# Reading a modelled antibody interface on an XRE family transcriptional regulator

Target, an XRE family transcriptional regulator from Alphaproteobacteria: MIPSQCIAARELLRLSQEQLADMADLSISTIDDFEQGRPVPDCLVATIQVALEAAGVEFIPESGGRPGVHLMKHR

Starting antibody Fv, with VH and VL each numbered sequentially from its own first residue: VH: EVQLQQSGAELVRPGSSVKISCKGSGYTFTSNTMNWVKQRPGQGLEWIGQILPGTGHANYNGKFKGKATLTADKSSSTAYMQLSSLTSEDSAVYFCASKDILNPRVLAFWGQGTSVTVSS VL: DIVLTQSPASLTVSLGQRATISCRASESLLDGDVIDLHWYQQKPGQPPKLLIYRVSNLASGIPARFSGSGSRTDFTLTINPVEADDVATYYCQQTKDDLKTFGGGTKLEIK

Backbone model:
């Protein structure tokens, strides 16, 4: 997951940074640092990604083209 | 009701390892981090790290990297902490703790504590 | 790393008086629109108990004689009036940078 995907996923779910921070059990500063491209440990990035995936987001891998996001259609 | 039940007291020798457990009930185990806290006799609280049981991802206080290893078993709703290369400095009470939905990012629920005594 | 400095290390007060406990952070604990400073009570042989979260919010079941205040780096826990049941050690904690650092603690005794 890259910063632009995190922003897009949050917007798809209509979440603020605070709401995502609460879901991921992280500080708001950690979410903002990642979205602004500042260094964040890989463990915390994975924690954010899993929180978004649990909420119904699917991330499109870089190996298949441009990274993207969408909501899971068959929940 | 949320409950965190920890394994019993441990008496171990220096240089060995110990693995203590924390079973969570009354909440969604896989979606809430489990935190571990150390308290040496007559001393304050030190945060060791946290694990998200749904992913197995752990974050550590740098002081405890290489000392503590956090794991979780989703099927039994049980978190584990292994302490390696034990010394007398590791003799302490160890707590597990988790957040409340109503009080995010704070340790609202605590286990009873597990005493670890490293006898030299 | 964020350092939390509590003062005093120990405090003795009379029943019915006010107790004031200080926690000072080495940097601002502002995190978005909230301030990530929390207070816990711990009695001997017991786990810590959450008293106050995000500076001034009382946790469930905590009596109103406990209150918290402060701004960004300087925080206060107030117990007024002090009762016999309040004999404990009190810890502040920060969660601004995900390291969840605790203060060194303040022991409250009643004379």

Every structure here is modelled, and every stated effect on binding rests on a computer's assessment of the interface, not on an experiment.

## VH Q50->I

Q50 sits in CDR-H2. What happens when this polar side chain becomes a greasy, branched one?

Result: a predicted loss, so the parent sequence stays as it is. Q50 makes only light contact with target D25 and L26, while I50 presses more firmly against D25. Elsewhere, VH R105 gains an H-bond to the backbone of target L26, but the backbone of VL K96 gives up its H-bond to target S27. One likely reason is that isoleucine offers an acidic neighbour no polar partner.

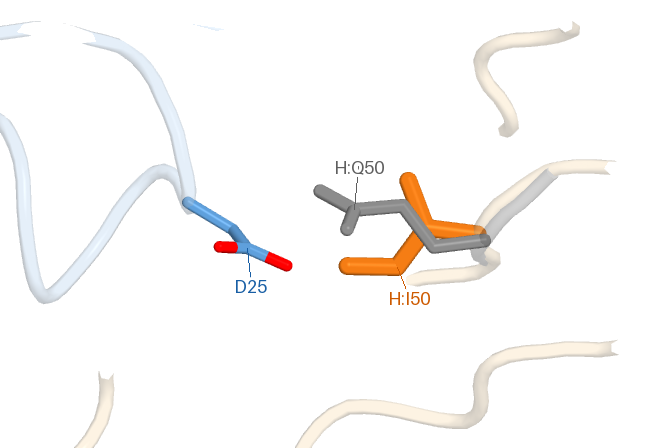
VH Q50->I, with the starting binder laid onto the new pose: old side chain gray, new one orange, target D25 blue. The close-ups each come from a single predicted structure, whose polar contacts are dashed; only those that persist from model to model count as bonds in the text.

## VH G54->A, T55->G and I101->P

This mutant carries three edits. Two are neighbours in CDR-H2, where one residue gains a methyl group and the next loses its side chain; the third puts a proline into CDR-H3. Does the set help or hurt?

Result: the triple mutant is expected to be a stronger binder, and all three edits carry forward into the parent sequence. T55 rests on target V50; G55 keeps only a light touch there, and A54 adds another. VH L52 now packs against V50, and R105 forms an H-bond to the backbone of L26. Two H-bonds disappear: VH K99 to the backbone of D22, and the VL K96 backbone to S27. Position 101 meets no target residue before or after. Perhaps the smaller residue at 55 leaves room for L52, but the three edits are not separated, so none earns the credit alone.

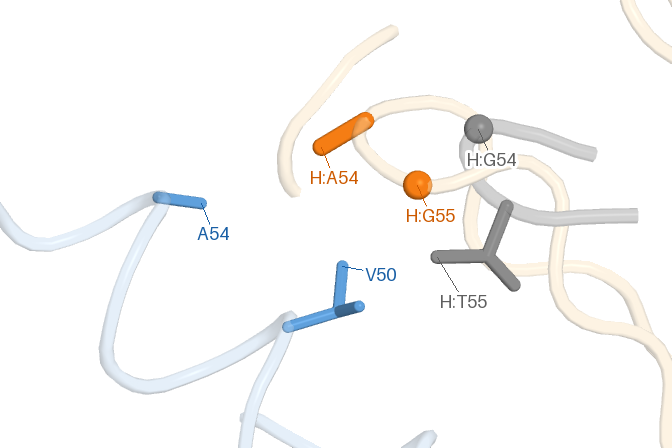
VH G54->A and T55->G, drawn with target V50 and A54.

## VH N35->G, VL V34->F and VL R54->K

Now the edits span both chains: a side chain removed in CDR-H1, a larger aromatic in CDR-L1, and one positive residue swapped for another in CDR-L2. How does the combination fare?

Result: a large predicted loss, and the parent sequence is unchanged. In the parent, VL R54 forms salt bridges with target E18 and D22. VH N35 lightly meets D25, and VL V34 brushes E18 and I28. The model does not settle on a reliable placement for the mutant, so its new contacts cannot be read. K54 is still positively charged, so charge alone would not explain the drop, and the culprit among the three stays unknown.

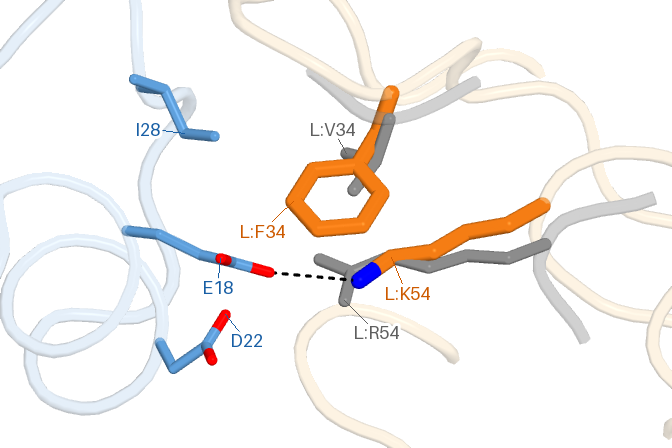
VL V34->F and R54->K, drawn with target E18, D22 and I28.

## VH R105->F, VL G32->A and VL V34->S

Here an arginine in CDR-H3 becomes phenylalanine, while two CDR-L1 positions change to alanine and serine. What should we expect?

Result: this mutant is expected to be a much weaker binder, and it is not kept. VH R105 lies against target D22, D25 and L26, with a salt bridge to D22 and an H-bond to the backbone of L26. Phenylalanine has no charge with which to replace that salt bridge, a plausible part of the loss. VL V34 makes only slight contact with E18 and I28, and VL G32 makes no steady one. Again the modelled placement is unreliable, and the edits are not separated.

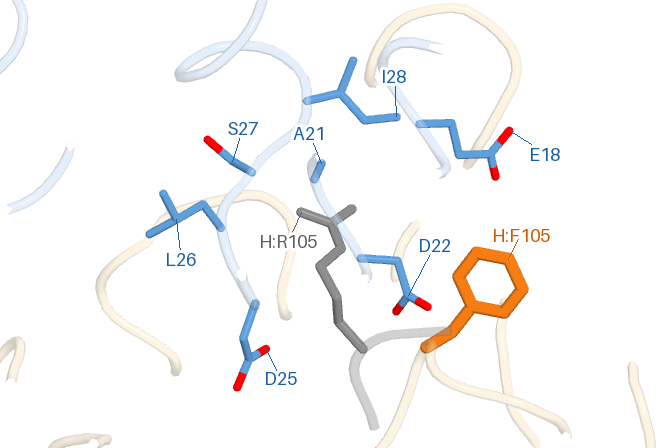
VH R105->F, drawn with target E18, A21, D22, D25, L26, S27 and I28.

## VH L52->F

L52 is in CDR-H2. Can an aromatic ring take the place of this aliphatic side chain?

Result: practically no predicted change, so the parent sequence stands. L52 packs against target V50 and A51; F52 keeps A51 but loses its firm contact with V50. Both side chains are nonpolar, which may be why the swap is tolerated.

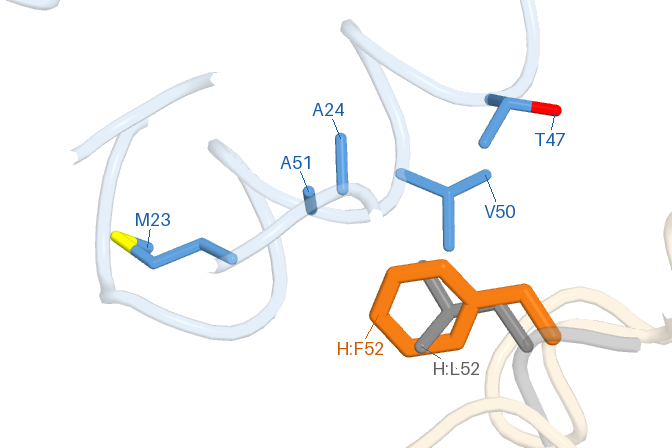
VH L52->F, drawn with target M23, A24, T47, V50 and A51.

## VH G55->N

Position 55 in CDR-H2 is now glycine. What if it receives a polar side chain?

Result: a predicted loss; glycine stays. N55 does gain firmer contact with target V50, and VH L52 reaches T47. VH K99 also recovers its H-bond to the backbone of D22. Against that, VH Q50 loses an H-bond to the backbone of D25, VH N59 leaves L44, and VH H57 trades A46 for C43. The added bulk may disturb its neighbours more than its own contact repays.

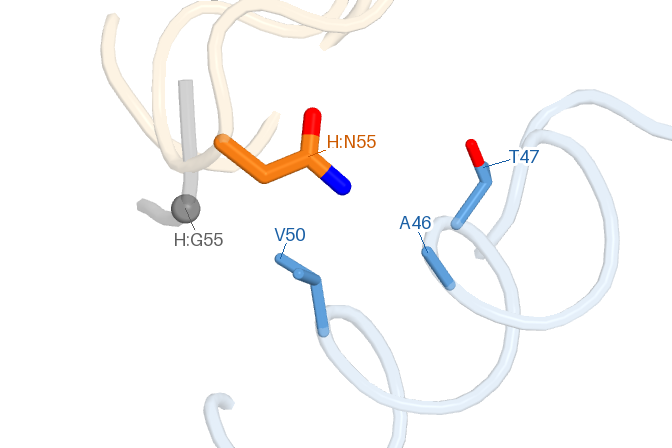
VH G55->N, drawn with target A46, T47 and V50.

## VH G55->W

Same position, much larger side chain. Does a broad aromatic surface do well here?

Result: the tryptophan mutant is expected to be a weaker binder, and the parent sequence keeps G55. W55 covers target V50 and A54, and both VH H57 and N59 form H-bonds to T47. Yet N59 loses its packing on L44, VH R105 its packing on D25, and VL K100 its salt bridge with D25. As with asparagine, size is a reasonable suspect: local contact grows while other contacts fall away.

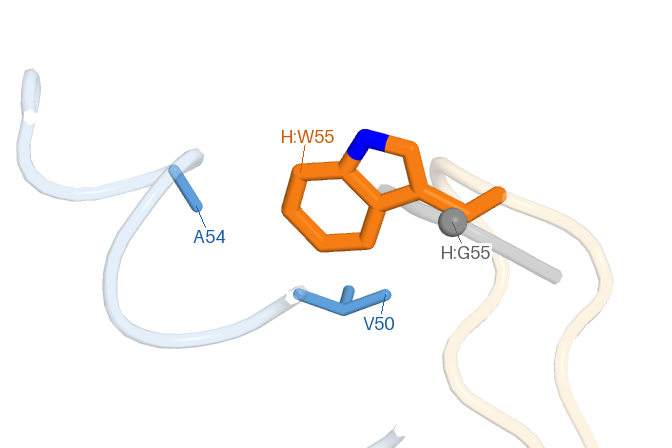
VH G55->W, drawn with target V50 and A54.

## VH R105->K

Both residues are positively charged. Is charge all that this CDR-H3 position needs?

Result: a predicted loss, so R105 remains. K105 still packs against target D22 and D25, adds A21, and keeps the H-bond to the backbone of L26. What it lacks is the salt bridge with D22. VH K99 gains H-bonds to the backbones of D22 and M23, but VL K100 loses its salt bridge with D25 and VL D98 its H-bond to S27. The fewer charged pairings may account for the drop.

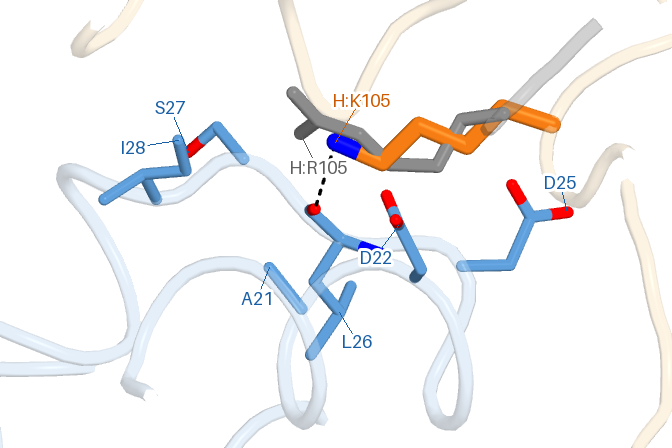
VH R105->K, drawn with target A21, D22, D25, L26, S27 and I28.

## VH H57->I

In CDR-H2, a polar ring gives way to a branched aliphatic chain. Which does this surface prefer?

Result: a predicted gain, and I57 joins the parent sequence. H57 packs against target A46 and V50; I57 packs against A46 and T47, while VH N59 picks up an H-bond to T47. A nonpolar side chain plausibly suits a patch that includes alanine.

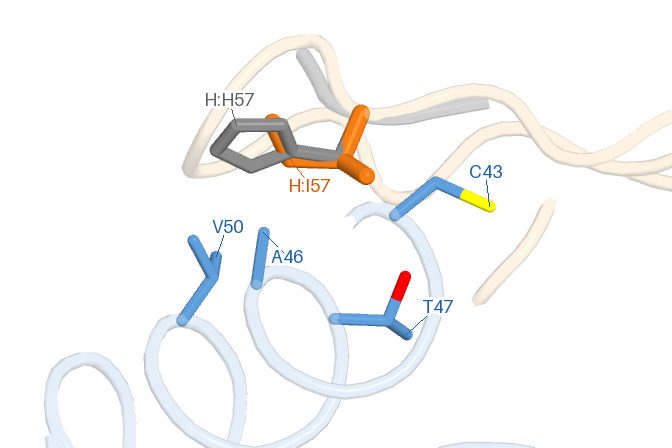
VH H57->I, drawn with target C43, A46, T47 and V50.

## VH K99->I

K99 lies in CDR-H3, near acidic target residues. What follows from replacing its charge with a hydrophobic side chain?

Result: the mutant is expected to be a stronger binder, and I99 is carried forward. K99 has an H-bond to the backbone of target D22 and packs against D25. I99 keeps only the packing. VH P104 now rests on D22, while VH Q50 loses its packing on D25. These exchanges do not clearly explain the gain; they show only that lysine's H-bond is dispensable in the model.

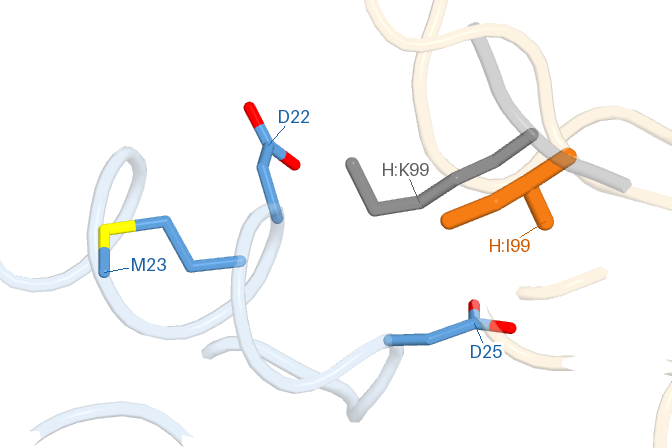
VH K99->I, drawn with target D22, M23 and D25.

## VH F29->Y

This CDR-H1 edit adds one hydroxyl group to an aromatic ring. Can so small a change matter?

Result: a predicted loss, and F29 stays. Neither residue has a steady contact with the target. VH N35 even gains an H-bond to target D25, and VH Q50 packs there too, so the contacts leave the loss unexplained.

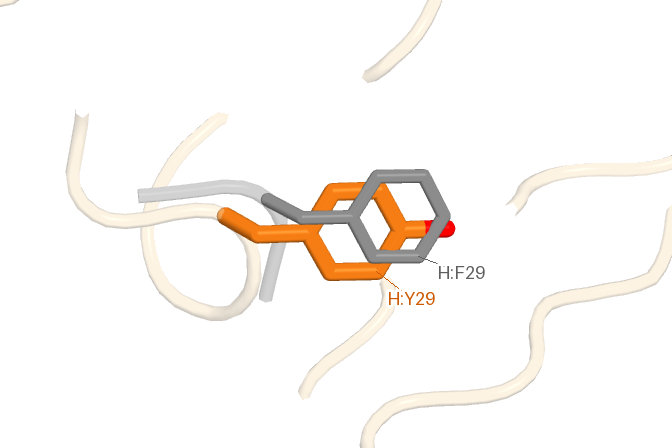
VH F29->Y, with no target residue close enough to be drawn.

## VH S31->A, L52->Q and V106->G

One edit falls in each heavy-chain CDR: a hydroxyl lost, a nonpolar chain made polar, and a side chain removed. Where does the balance land?

Result: roughly level with the parent sequence, which is retained. Position 31 lightly touches target M23 either way, and position 106 has no steady contact either way. Q52 holds on to V50 but loses A51, while VH N35 gains an H-bond to D25. That exchange may balance out, though the edits' separate effects are hidden.

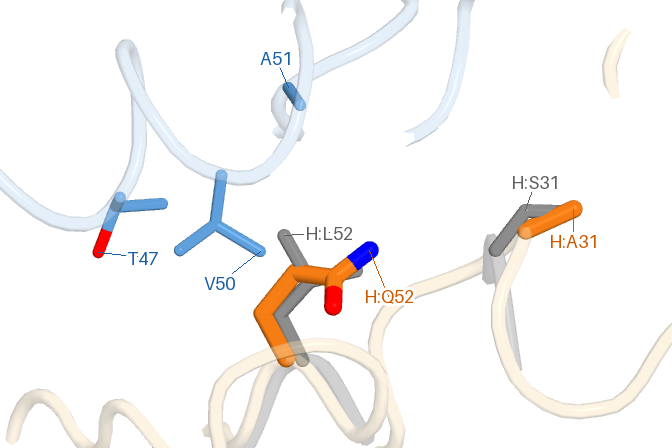
VH S31->A and L52->Q, drawn with target T47, V50 and A51.

## VH F29->Y, L52->Q and N103->M

Two substitutions already seen are joined by a methionine in CDR-H3. What does this grouping do?

Result: little predicted difference, so the parent sequence carries on. Q52 again keeps target V50 without A51, and M103 only grazes D22. VH N35 and Q50 gain H-bonds to D25, whereas VH T33 loses its own. VH P104 also leaves D22, and VL D31 leaves S27. Y29 is no better connected than before; why its earlier cost does not show here is unclear.

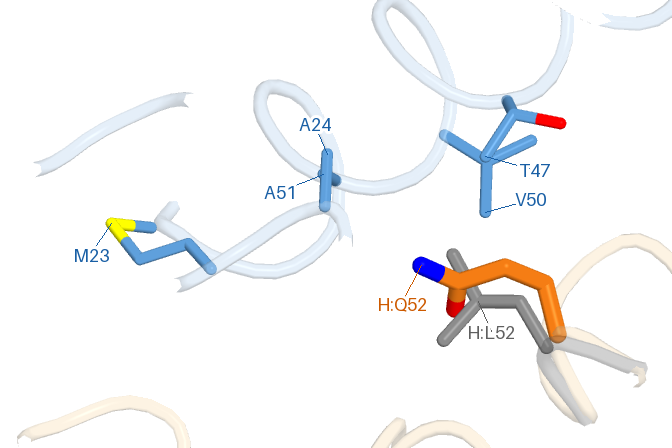
VH L52->Q, drawn with target M23, A24, T47, V50 and A51.

## VH F29->Y, L52->Q and P53->V

The first two edits stay together, this time with a CDR-H2 proline changed to valine. Does the partner matter?

Result: a large predicted loss; the parent sequence is kept. Position 53 has no steady target contact before or after. VH R105 moves its salt bridge from target D25 to D22, and the VL K96 backbone regains its H-bond to S27. Nothing here accounts for so big a drop. Suspicion falls on P53->V, since the other two edits sat in a mutant level with the parent, but no mutant tests it alone.

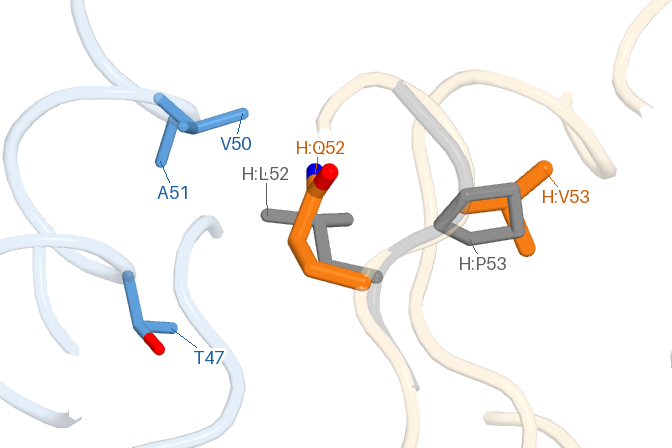
VH L52->Q and P53->V, drawn with target T47, V50 and A51.

## VH P104->G, VL G32->K and VL K100->L

A proline leaves CDR-H3, a positive charge appears in CDR-L1, and another disappears from CDR-L3. What is the net effect?

Result: the mutant is expected to be a far weaker binder and is set aside. VL K32 gains a salt bridge with target D32 and packs against I28, but VL L100 cannot replace the salt bridge K100 makes with D25. G104 retains only a faint contact with D22. VL D31 also loses its packing on S27 and its H-bond to the backbone of I28. The missing D25 salt bridge may contribute, but this mutant cannot divide the blame.

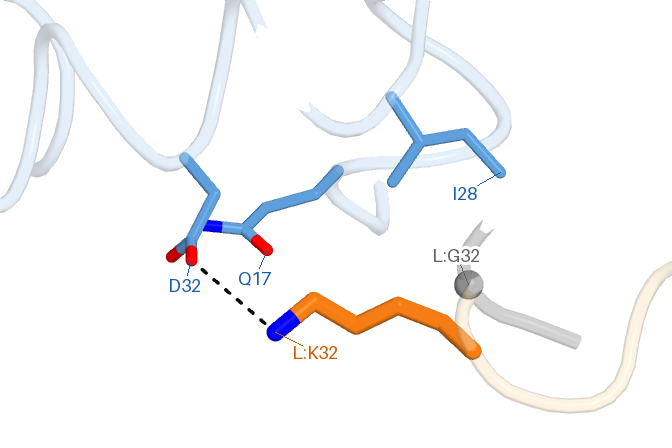
VL G32->K, drawn with target Q17, I28 and D32.

## VH P104->G

Now the proline edit stands alone. How much does it matter by itself?

Result: essentially unchanged, and the parent sequence keeps P104. G104 again has only slight contact with target D22, and VH Q50 gains packing on D25. VL D31 shows the same two losses as in the previous mutant, and VL D98 leaves L26. The large loss just seen therefore probably involves the light-chain edits, singly or together.

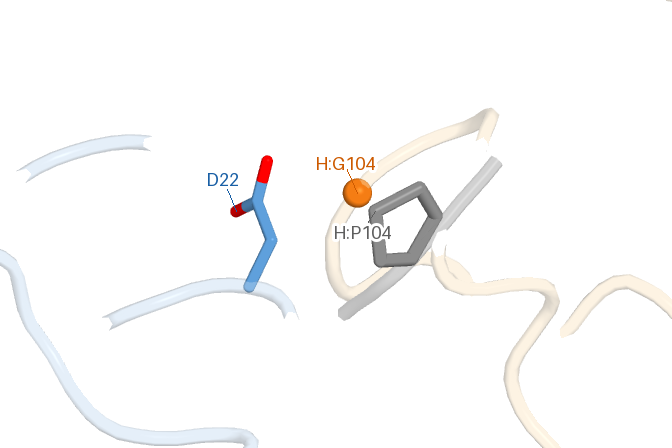
VH P104->G, drawn with target D22.

## The best design overall

The best design is the parent sequence as it stood after K99->I. It carries VH G54->A, T55->G, I101->P, H57->I and K99->I, and is expected to be a much stronger binder than the start.

Final design, VH and VL: VH: EVQLQQSGAELVRPGSSVKISCKGSGYTFTSNTMNWVKQRPGQGLEWIGQILPAGGIANYNGKFKGKATLTADKSSSTAYMQLSSLTSEDSAVYFCASIDPLNPRVLAFWGQGTSVTVSS VL: DIVLTQSPASLTVSLGQRATISCRASESLLDGDVIDLHWYQQKPGQPPKLLIYRVSNLASGIPARFSGSGSRTDFTLTINPVEADDVATYYCQQTKDDLKTFGGGTKLEIK

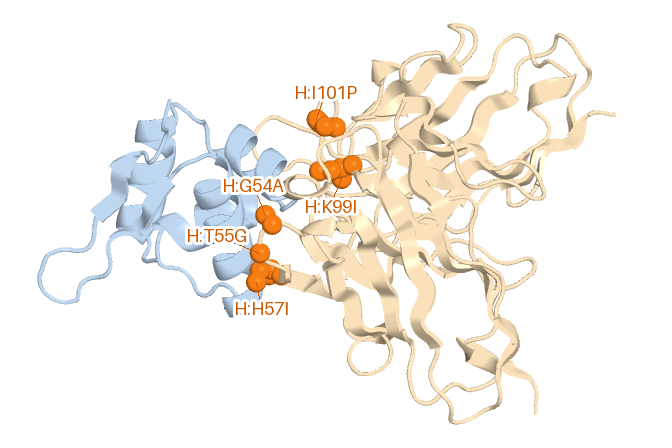
The whole final complex, target pale blue and binder pale orange, with side chains that differ from the start as orange spheres.

## What this target wants from a binder

The predictions favor positive side chains facing the target's acidic residues E18, D22 and D25. VH R105 has the clearest support: lysine alone is weaker, and phenylalanine appears in a much weaker group. VL R54 and K100 also make salt bridges, but their replacements were tested only alongside other edits.

Around target A46, T47, V50 and A51, CDR-H2 does best with a nonpolar residue at 57 and a small one at 55, where both asparagine and tryptophan cost binding in the model. Position 52 is forgiving: phenylalanine is level alone, and glutamine is level in two of its three groups.

VL D31 and D98 supply H-bonds around target S27 to T30; neither was varied, so their importance is inferred from contacts alone. In CDR-H3, isoleucine is favored over lysine at 99, while 104 accepts proline or glycine.

The predictions advise against isoleucine at VH 50 and tyrosine alone at VH 29, and suggest caution with valine at VH 53. Above all, they warn against judging an edit by its own new contacts: a side chain can gain surface while the interface around it loses more.